Nanobody variants against limonene-1,2-epoxide hydrolase

The target is limonene-1,2-epoxide hydrolase: MTNNKRTIQKYMEGFRETDREKIQSCLTDDVEWEIPGLFHSRGRAAFNNHIVDPGFAGNPIISVTRMTEENDVVIAEGTVLATREDGTSLPLAFCDVFELENGKIRRLTSYLMETGKPASCSGV

The starting nanobody, numbered sequentially rather than by an antibody scheme: QLQLVESGGGLVQAGGSLRLSCTASGSTGSLGWFRQGPGKEREFVAVIFAVNGATYYVDSVKGRFTISRDNAKNTLYLQMNSLKSEDTAVYYCAALYFTLGPVPYWGKGTRVTVSS

Computed backbone of the complex, before any changes:
Amino acid sequence: MTNNKRTIQKYMEGFRETDREKIQSCLTDDVEWEIPGLFHSRGRAAFNNHIVDPGFAGNPIISVTRMTEENDVVIAEGTVLATREDGTSLPLAFCDVFELENGKIRRLTSYLMETGKPASCSGV
Amino acid sequence: QLQLVESGGGLVQAGGSLRLSCTASGSTGSLGWFRQGPGKEREFVAVIFAVNGATYYVDSVKGRFTISRDNAKNTLYLQMNSLKSEDTAVYYCAALYFTLGPVPYWGKGTRVTVSS
């Protein structure tokens, strides 16, 4: 396990525990978070506002199924299962592209999609 | 099954004001406004975070726009003052669920046209 991959494991554990300090320790001061089609944030403070959502009951169940690394880029794939405060589930698949600098996350590009709905896979 | 219904768009003179509303049919997380101008990509305008009620704005609207929510009415607002022609866009309400990142649920949009 590379040092960069250990950083990503620590980052994911921070989300599993809702541990802001652990998550922040994985980030550079000028970290960027890009969510294509939504927004882009810069800096630890802006990143911190995106970590916890009180609309959820308990902590998310995060499964990292694969990590691929080339140079200082780690791609992490997996799933999240979160429970909203009203008891409904939010099952997600994710693909996060991490660009690291000196073992810390400098830029994150996140791709998320809700799963658990009937897939339409037709000759259409 | 979450539905978001925007209202309050219309035609307004430059320098004027409009107030947009968005009513949600169910439980929401953080709420935000996005907009898409003619021939442009959808862009972030403002968000109000569920965790602490903190608000953030894109630099181009800071000081002119105010986001707020009324939890009792399950309604999000955007007060737009000192409107400029570059504010012309379809404005979208969004429910943003933050887990490992935001997952958006979009309204249908409301059109704002700012004339000179």

All structures and outcomes here are computed predictions, and binding has not been measured.

The first candidate, Ala50Gly, is predicted to bind about as well as the starting nanobody. The binder's Ala50 rests against the target's Pro54, whereas glycine only grazes it. That small contact seems to count for little, and the starting design remains the incumbent.

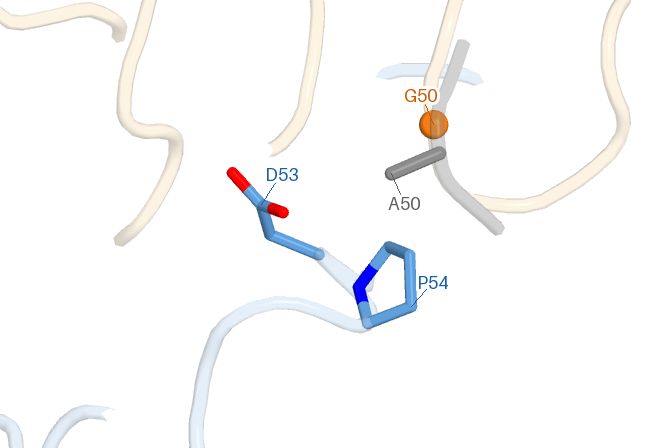
Ala50Gly beside the target's Asp53 and Pro54, with the old side chain in gray, the new residue in orange and target residues in blue. In every panel, a dashed line is a polar contact in that particular model; the text counts only contacts that most of the models share.

With Thr99Ile, computed binding is essentially unchanged. Threonine lies against the target's Phe56 and Leu92; isoleucine keeps Phe56 and trades Leu92 for Pro60 and Ala82. Elsewhere, the binder's Ser30 and Phe98 gain hydrogen bonds to the target's Asp53, while its Val51 and Tyr97 give up some packing. The gains and losses may simply cancel, and Thr99 stays.

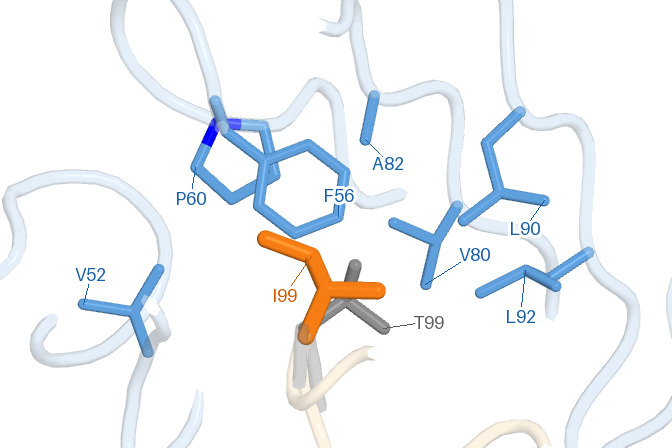
Thr99Ile among target residues including Phe56, Pro60, Ala82 and Leu92.

Ser27Tyr is predicted to bind better and becomes the incumbent. Serine has no consistent contact with the target, and tyrosine only brushes its Asp53, Gly55 and Glu85. The clearer change is next door, where the binder's Thr28 now hydrogen bonds to the target's Glu85 and to the backbone of Pro54. The binder's Val51, Tyr97 and Thr99 lose some packing, so the benefit is plausibly indirect, with the ring settling its loop where Thr28 can make those bonds.

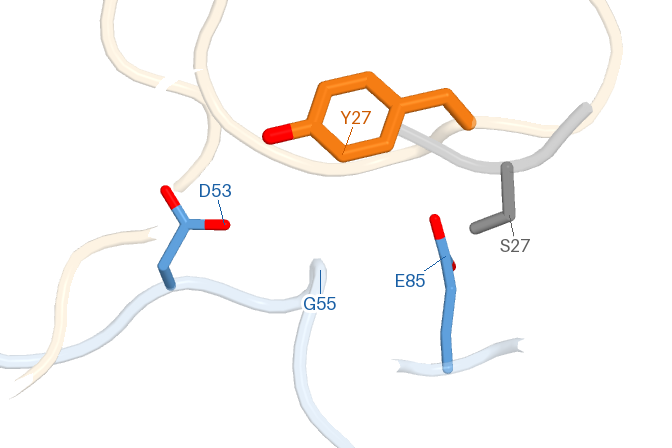
Ser27Tyr near the target's Asp53, Gly55 and Glu85, with the old binder laid onto the new pose.

For Tyr97Arg, the predicted effect is strongly negative. In the incumbent, Tyr97 sits against the target's Gly55, Phe56 and Arg84, but with arginine the nanobody cannot be placed reliably. A likely reason is that the replacement removes an aromatic partner for Phe56 while bringing a positive charge close to Arg84. Tyrosine is retained.

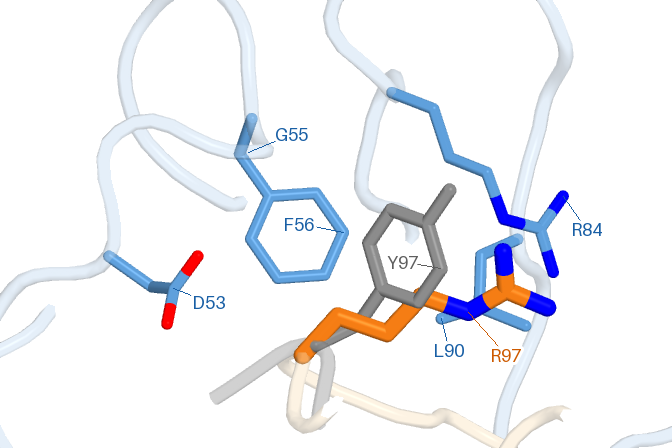
Tyr97Arg laid onto the earlier design's pose, near the target's Gly55, Phe56 and Arg84.

Computed binding goes up with Pro102Ala, which is carried forward alongside Tyr27. Proline touches the target's Ile35, Leu38 and Phe39, and alanine keeps only Ile35. The binder's Phe98 now reaches Ile35 too, though its Tyr56 loses a hydrogen bond to the backbone of the target's His40 and its Val103 leaves the target's Leu90. These contacts do not readily explain a gain. Removing the proline ring may let the loop adopt a more comfortable shape.

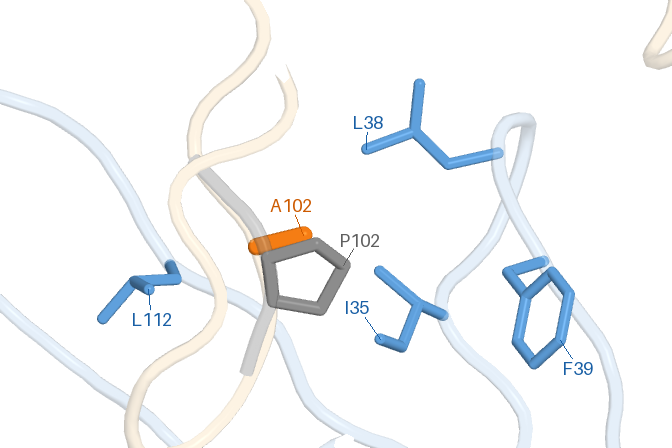
Pro102Ala with the target's Ile35, Leu38, Phe39 and Leu112.

The next candidate, Gly29Leu, is predicted to bind far worse and is dropped. Glycine skims the target's Asp53, Pro54, Gly55 and Glu85, while the leucine variant yields no trustworthy complex. There may be no room for a bulky side chain here, or the loop may need a backbone conformation that glycine adopts most easily.

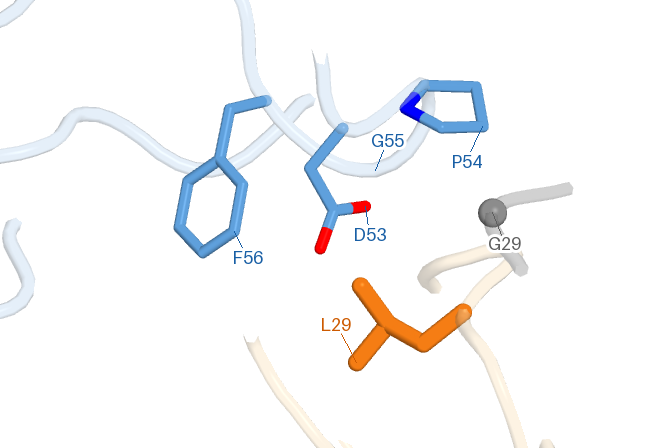
Gly29Leu beside the target's Asp53, Pro54, Gly55 and Phe56.

Ser30Glu sends computed binding sharply down. Serine hydrogen bonds to the target's Asp53 through both its backbone and its hydroxyl, and with glutamate the binding arrangement becomes uncertain. Swapping a small donor for a longer acid would put like charges together, which probably accounts for the loss. Ser30 stays.

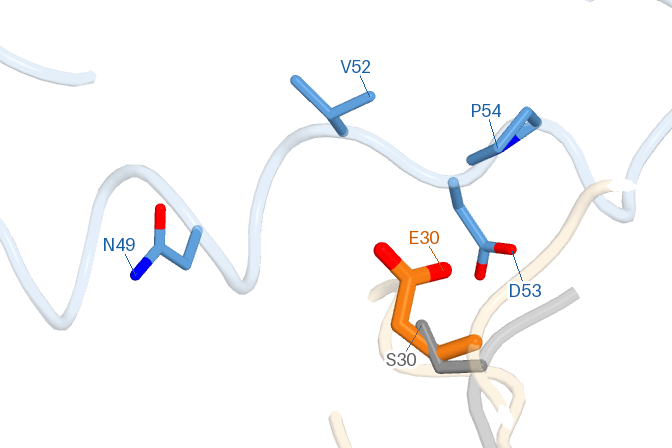
Ser30Glu with the target's Asn49, Val52, Asp53 and Pro54.

The predicted effect of Leu100Arg is neutral. Leucine occupies a hydrophobic pocket formed by the target's Met12, Phe15, Ile62 and Val80. Arginine lies along Met12, Phe15 and Phe94, forms a salt bridge with the target's Asp96 and hydrogen bonds through its backbone to Ser110. Its aliphatic stem apparently stands in for leucine, and the ion pair may just repay the cost of burying a charge. The incumbent keeps Leu100.

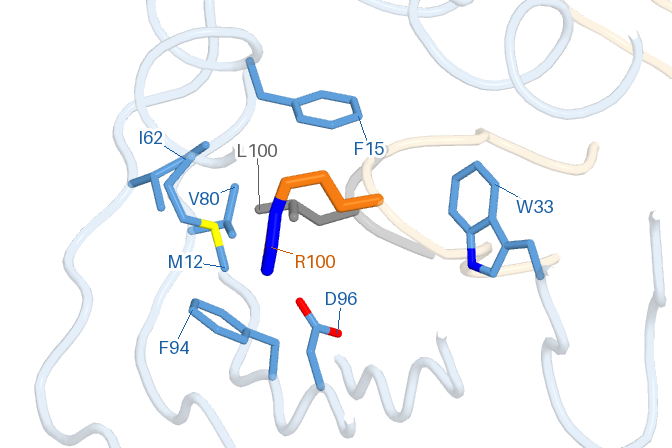
Leu100Arg among target residues including Met12, Phe15, Phe94 and Asp96.

With Phe98Val, computed binding goes down a long way. The incumbent's Phe98 contacts the target's Ile35 and His50, and the valine variant has no well-defined position on the target. Valine is hydrophobic but presumably too short to span those residues, and it is not kept.

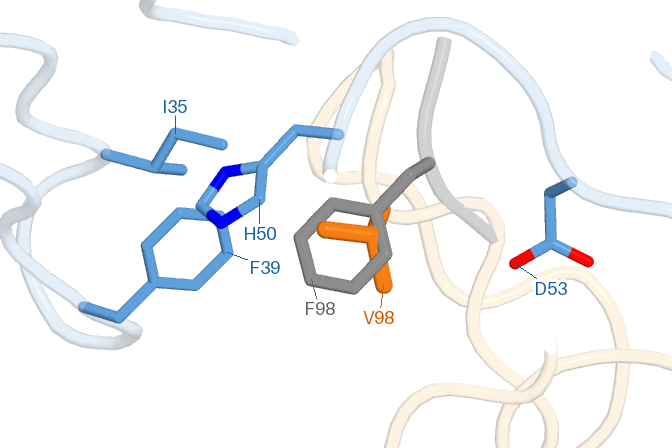
Phe98Val with the target's Ile35, Phe39, His50 and Asp53.

Phe98Ile is also predicted to bind much worse than the incumbent. No dependable complex emerges to show what becomes of the contacts with the target's Ile35 and His50. An extra carbon over valine brings no rescue, which suggests that the reach or flat shape of the ring matters beyond its hydrophobicity.

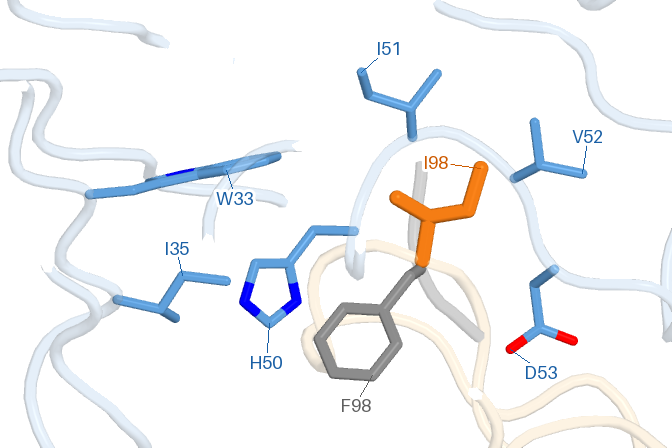
Phe98Ile near target residues including Trp33, Ile35, His50 and Asp53.

For Phe98Asn, the predicted effect is again large and negative, and the nanobody's placement is unresolved. The amide is planar, but it is small and polar, so it probably cannot replace the ring against the target's Ile35 and His50. Phenylalanine remains.

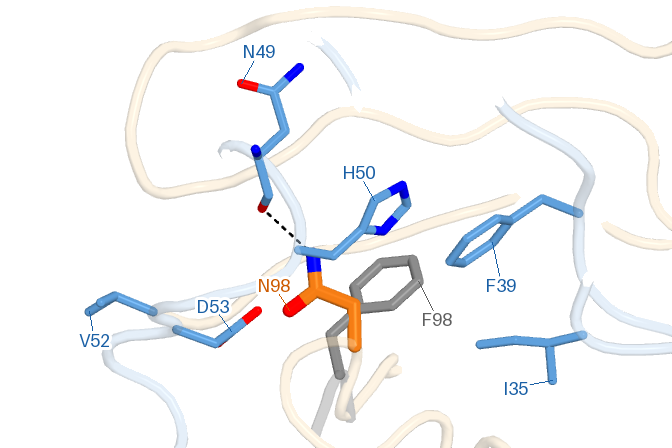
Phe98Asn near target residues including Ile35, Phe39, His50 and Asp53.

Phe49Arg takes computed binding steeply down and is set aside. The binder's Phe49 lies against the target's Phe39, Asn49 and His50, sharing that histidine with the binder's Phe98. The arginine variant cannot be positioned with confidence. The two rings may form one packing unit that a flexible, charged side chain disrupts.

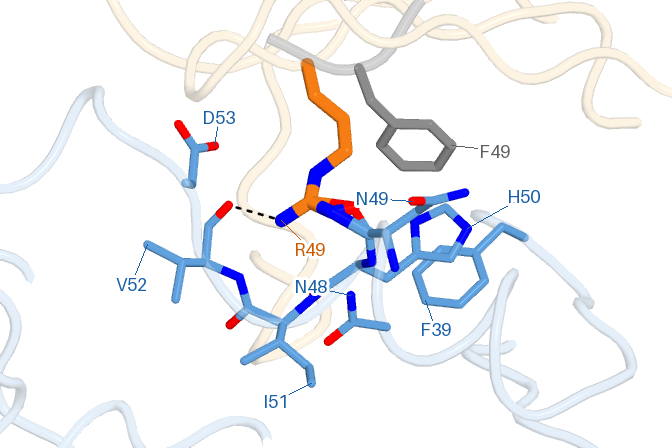
Phe49Arg with target residues including Phe39, Asn49 and His50.

Tyr56Met has a positive predicted effect and joins Tyr27 and Ala102 in the incumbent. Tyrosine touches the target's Ala46, whereas methionine rests on Ser41 in a target strand. Meanwhile the target's Phe39 gains contact with the binder's Phe98 and loses it with the binder's Val47. The flexible side chain may fit this spot more easily than a rigid ring, although such modest shifts leave the cause unclear.

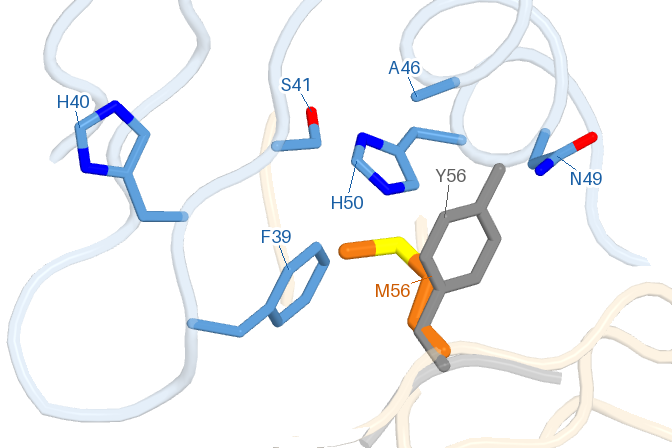
Tyr56Met near target residues including Phe39, Ser41 and Ala46.

The candidate carrying Tyr27Ile is predicted to bind far worse, so Tyr27 stays. Of tyrosine's glancing contacts with the target's Asp53, Gly55 and Glu85, isoleucine retains only the last. The binder's Thr28 loses its backbone hydrogen bond and packing with Glu85, and its Ser30 loses the backbone bond to Asp53. Together with the serine comparison, this suggests that tyrosine helps position the loop in a way a branched aliphatic residue does not.

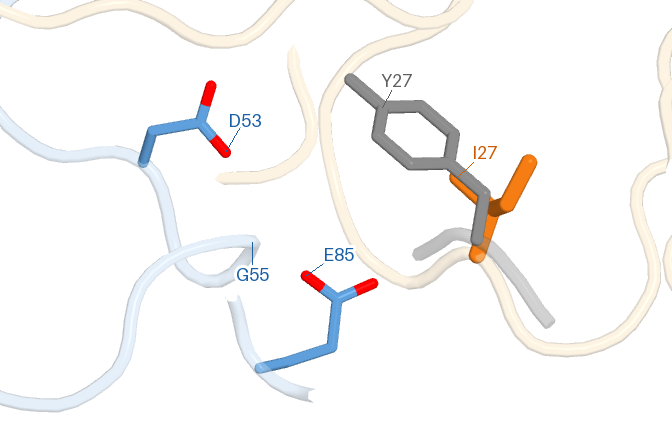
Tyr27Ile beside the target's Asp53, Gly55 and Glu85.

Computed binding holds steady with Gly26His. Glycine and histidine each make only fleeting contact with the target's Glu85, so the position appears to lie at the rim, with space for a side chain but little for it to do. The incumbent is unchanged.

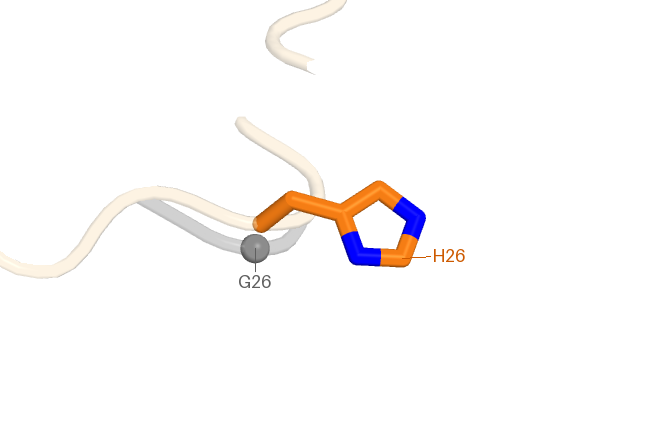
Gly26His, with no target residue close enough to be drawn.

Phe98Arg is predicted to bind much worse and is not adopted. In this incumbent the ring contacts the target's Phe39, His50 and Asp53. Arginine has the length and could in principle pair with Asp53, yet it gives no credible bound arrangement. As with valine, isoleucine and asparagine, loss of the aromatic ring is the simplest explanation.

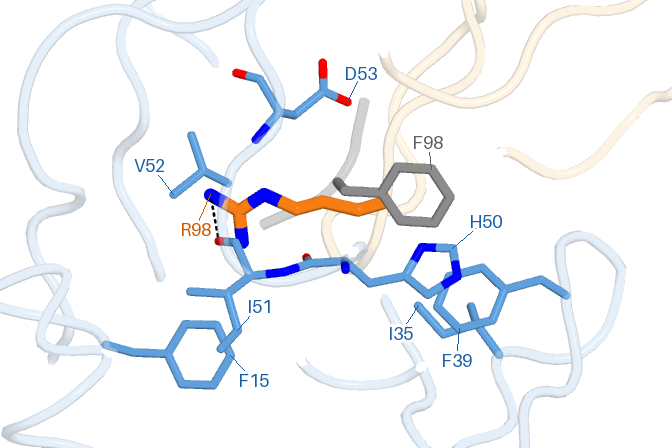
Phe98Arg among target residues including Ile35, Phe39, His50 and Asp53.

The best design overall combines Ser27Tyr, Tyr56Met and Pro102Ala and is predicted to bind far better than the start, with a confidently modelled interface. Its sequence is: QLQLVESGGGLVQAGGSLRLSCTASGYTGSLGWFRQGPGKEREFVAVIFAVNGATMYVDSVKGRFTISRDNAKNTLYLQMNSLKSEDTAVYYCAALYFTLGAVPYWGKGTRVTVSS

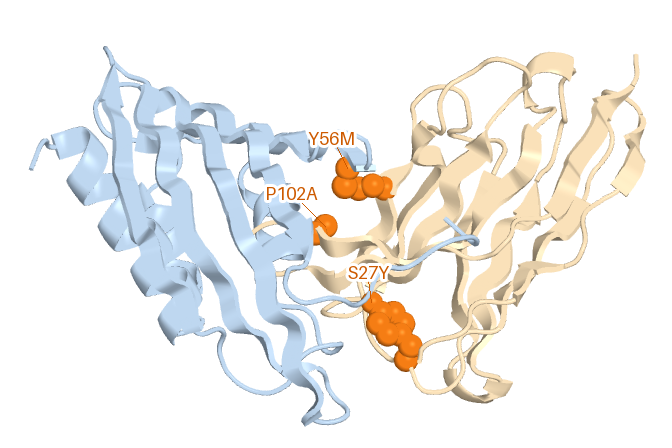
The whole final complex, with the target in pale blue, the binder in pale orange and the side chains that differ from the start as orange spheres.

Against this target, the predictions favor a binder built around aromatic residues: Phe49 and Phe98 against the target's Phe39 and His50, and Tyr97 against its Phe56 and Arg84. Binder position 100 reaches into the pocket at the target's Met12 and Phe15, where leucine serves, as does an arginine paired with the target's Asp96. The binder's Phe34, Pro104 and Trp106 surround the target's Leu38, and its Tyr105 hydrogen bonds to the target's Arg84 and Glu114, though no candidate tests these positions.

The predictions also favor tyrosine at binder position 27 and glycine at 29, in a loop whose Thr28 and Ser30 hydrogen bond to the target's Glu85 and Asp53, respectively. They prefer methionine to tyrosine at binder position 56 and alanine to proline at 102, while 26, 50 and 99 tolerate the replacements tried. The changes to avoid in the binder are losing the ring at 98, arginine at 49 or 97, isoleucine at 27, leucine at 29, and glutamate at 30 opposite the target's Asp53.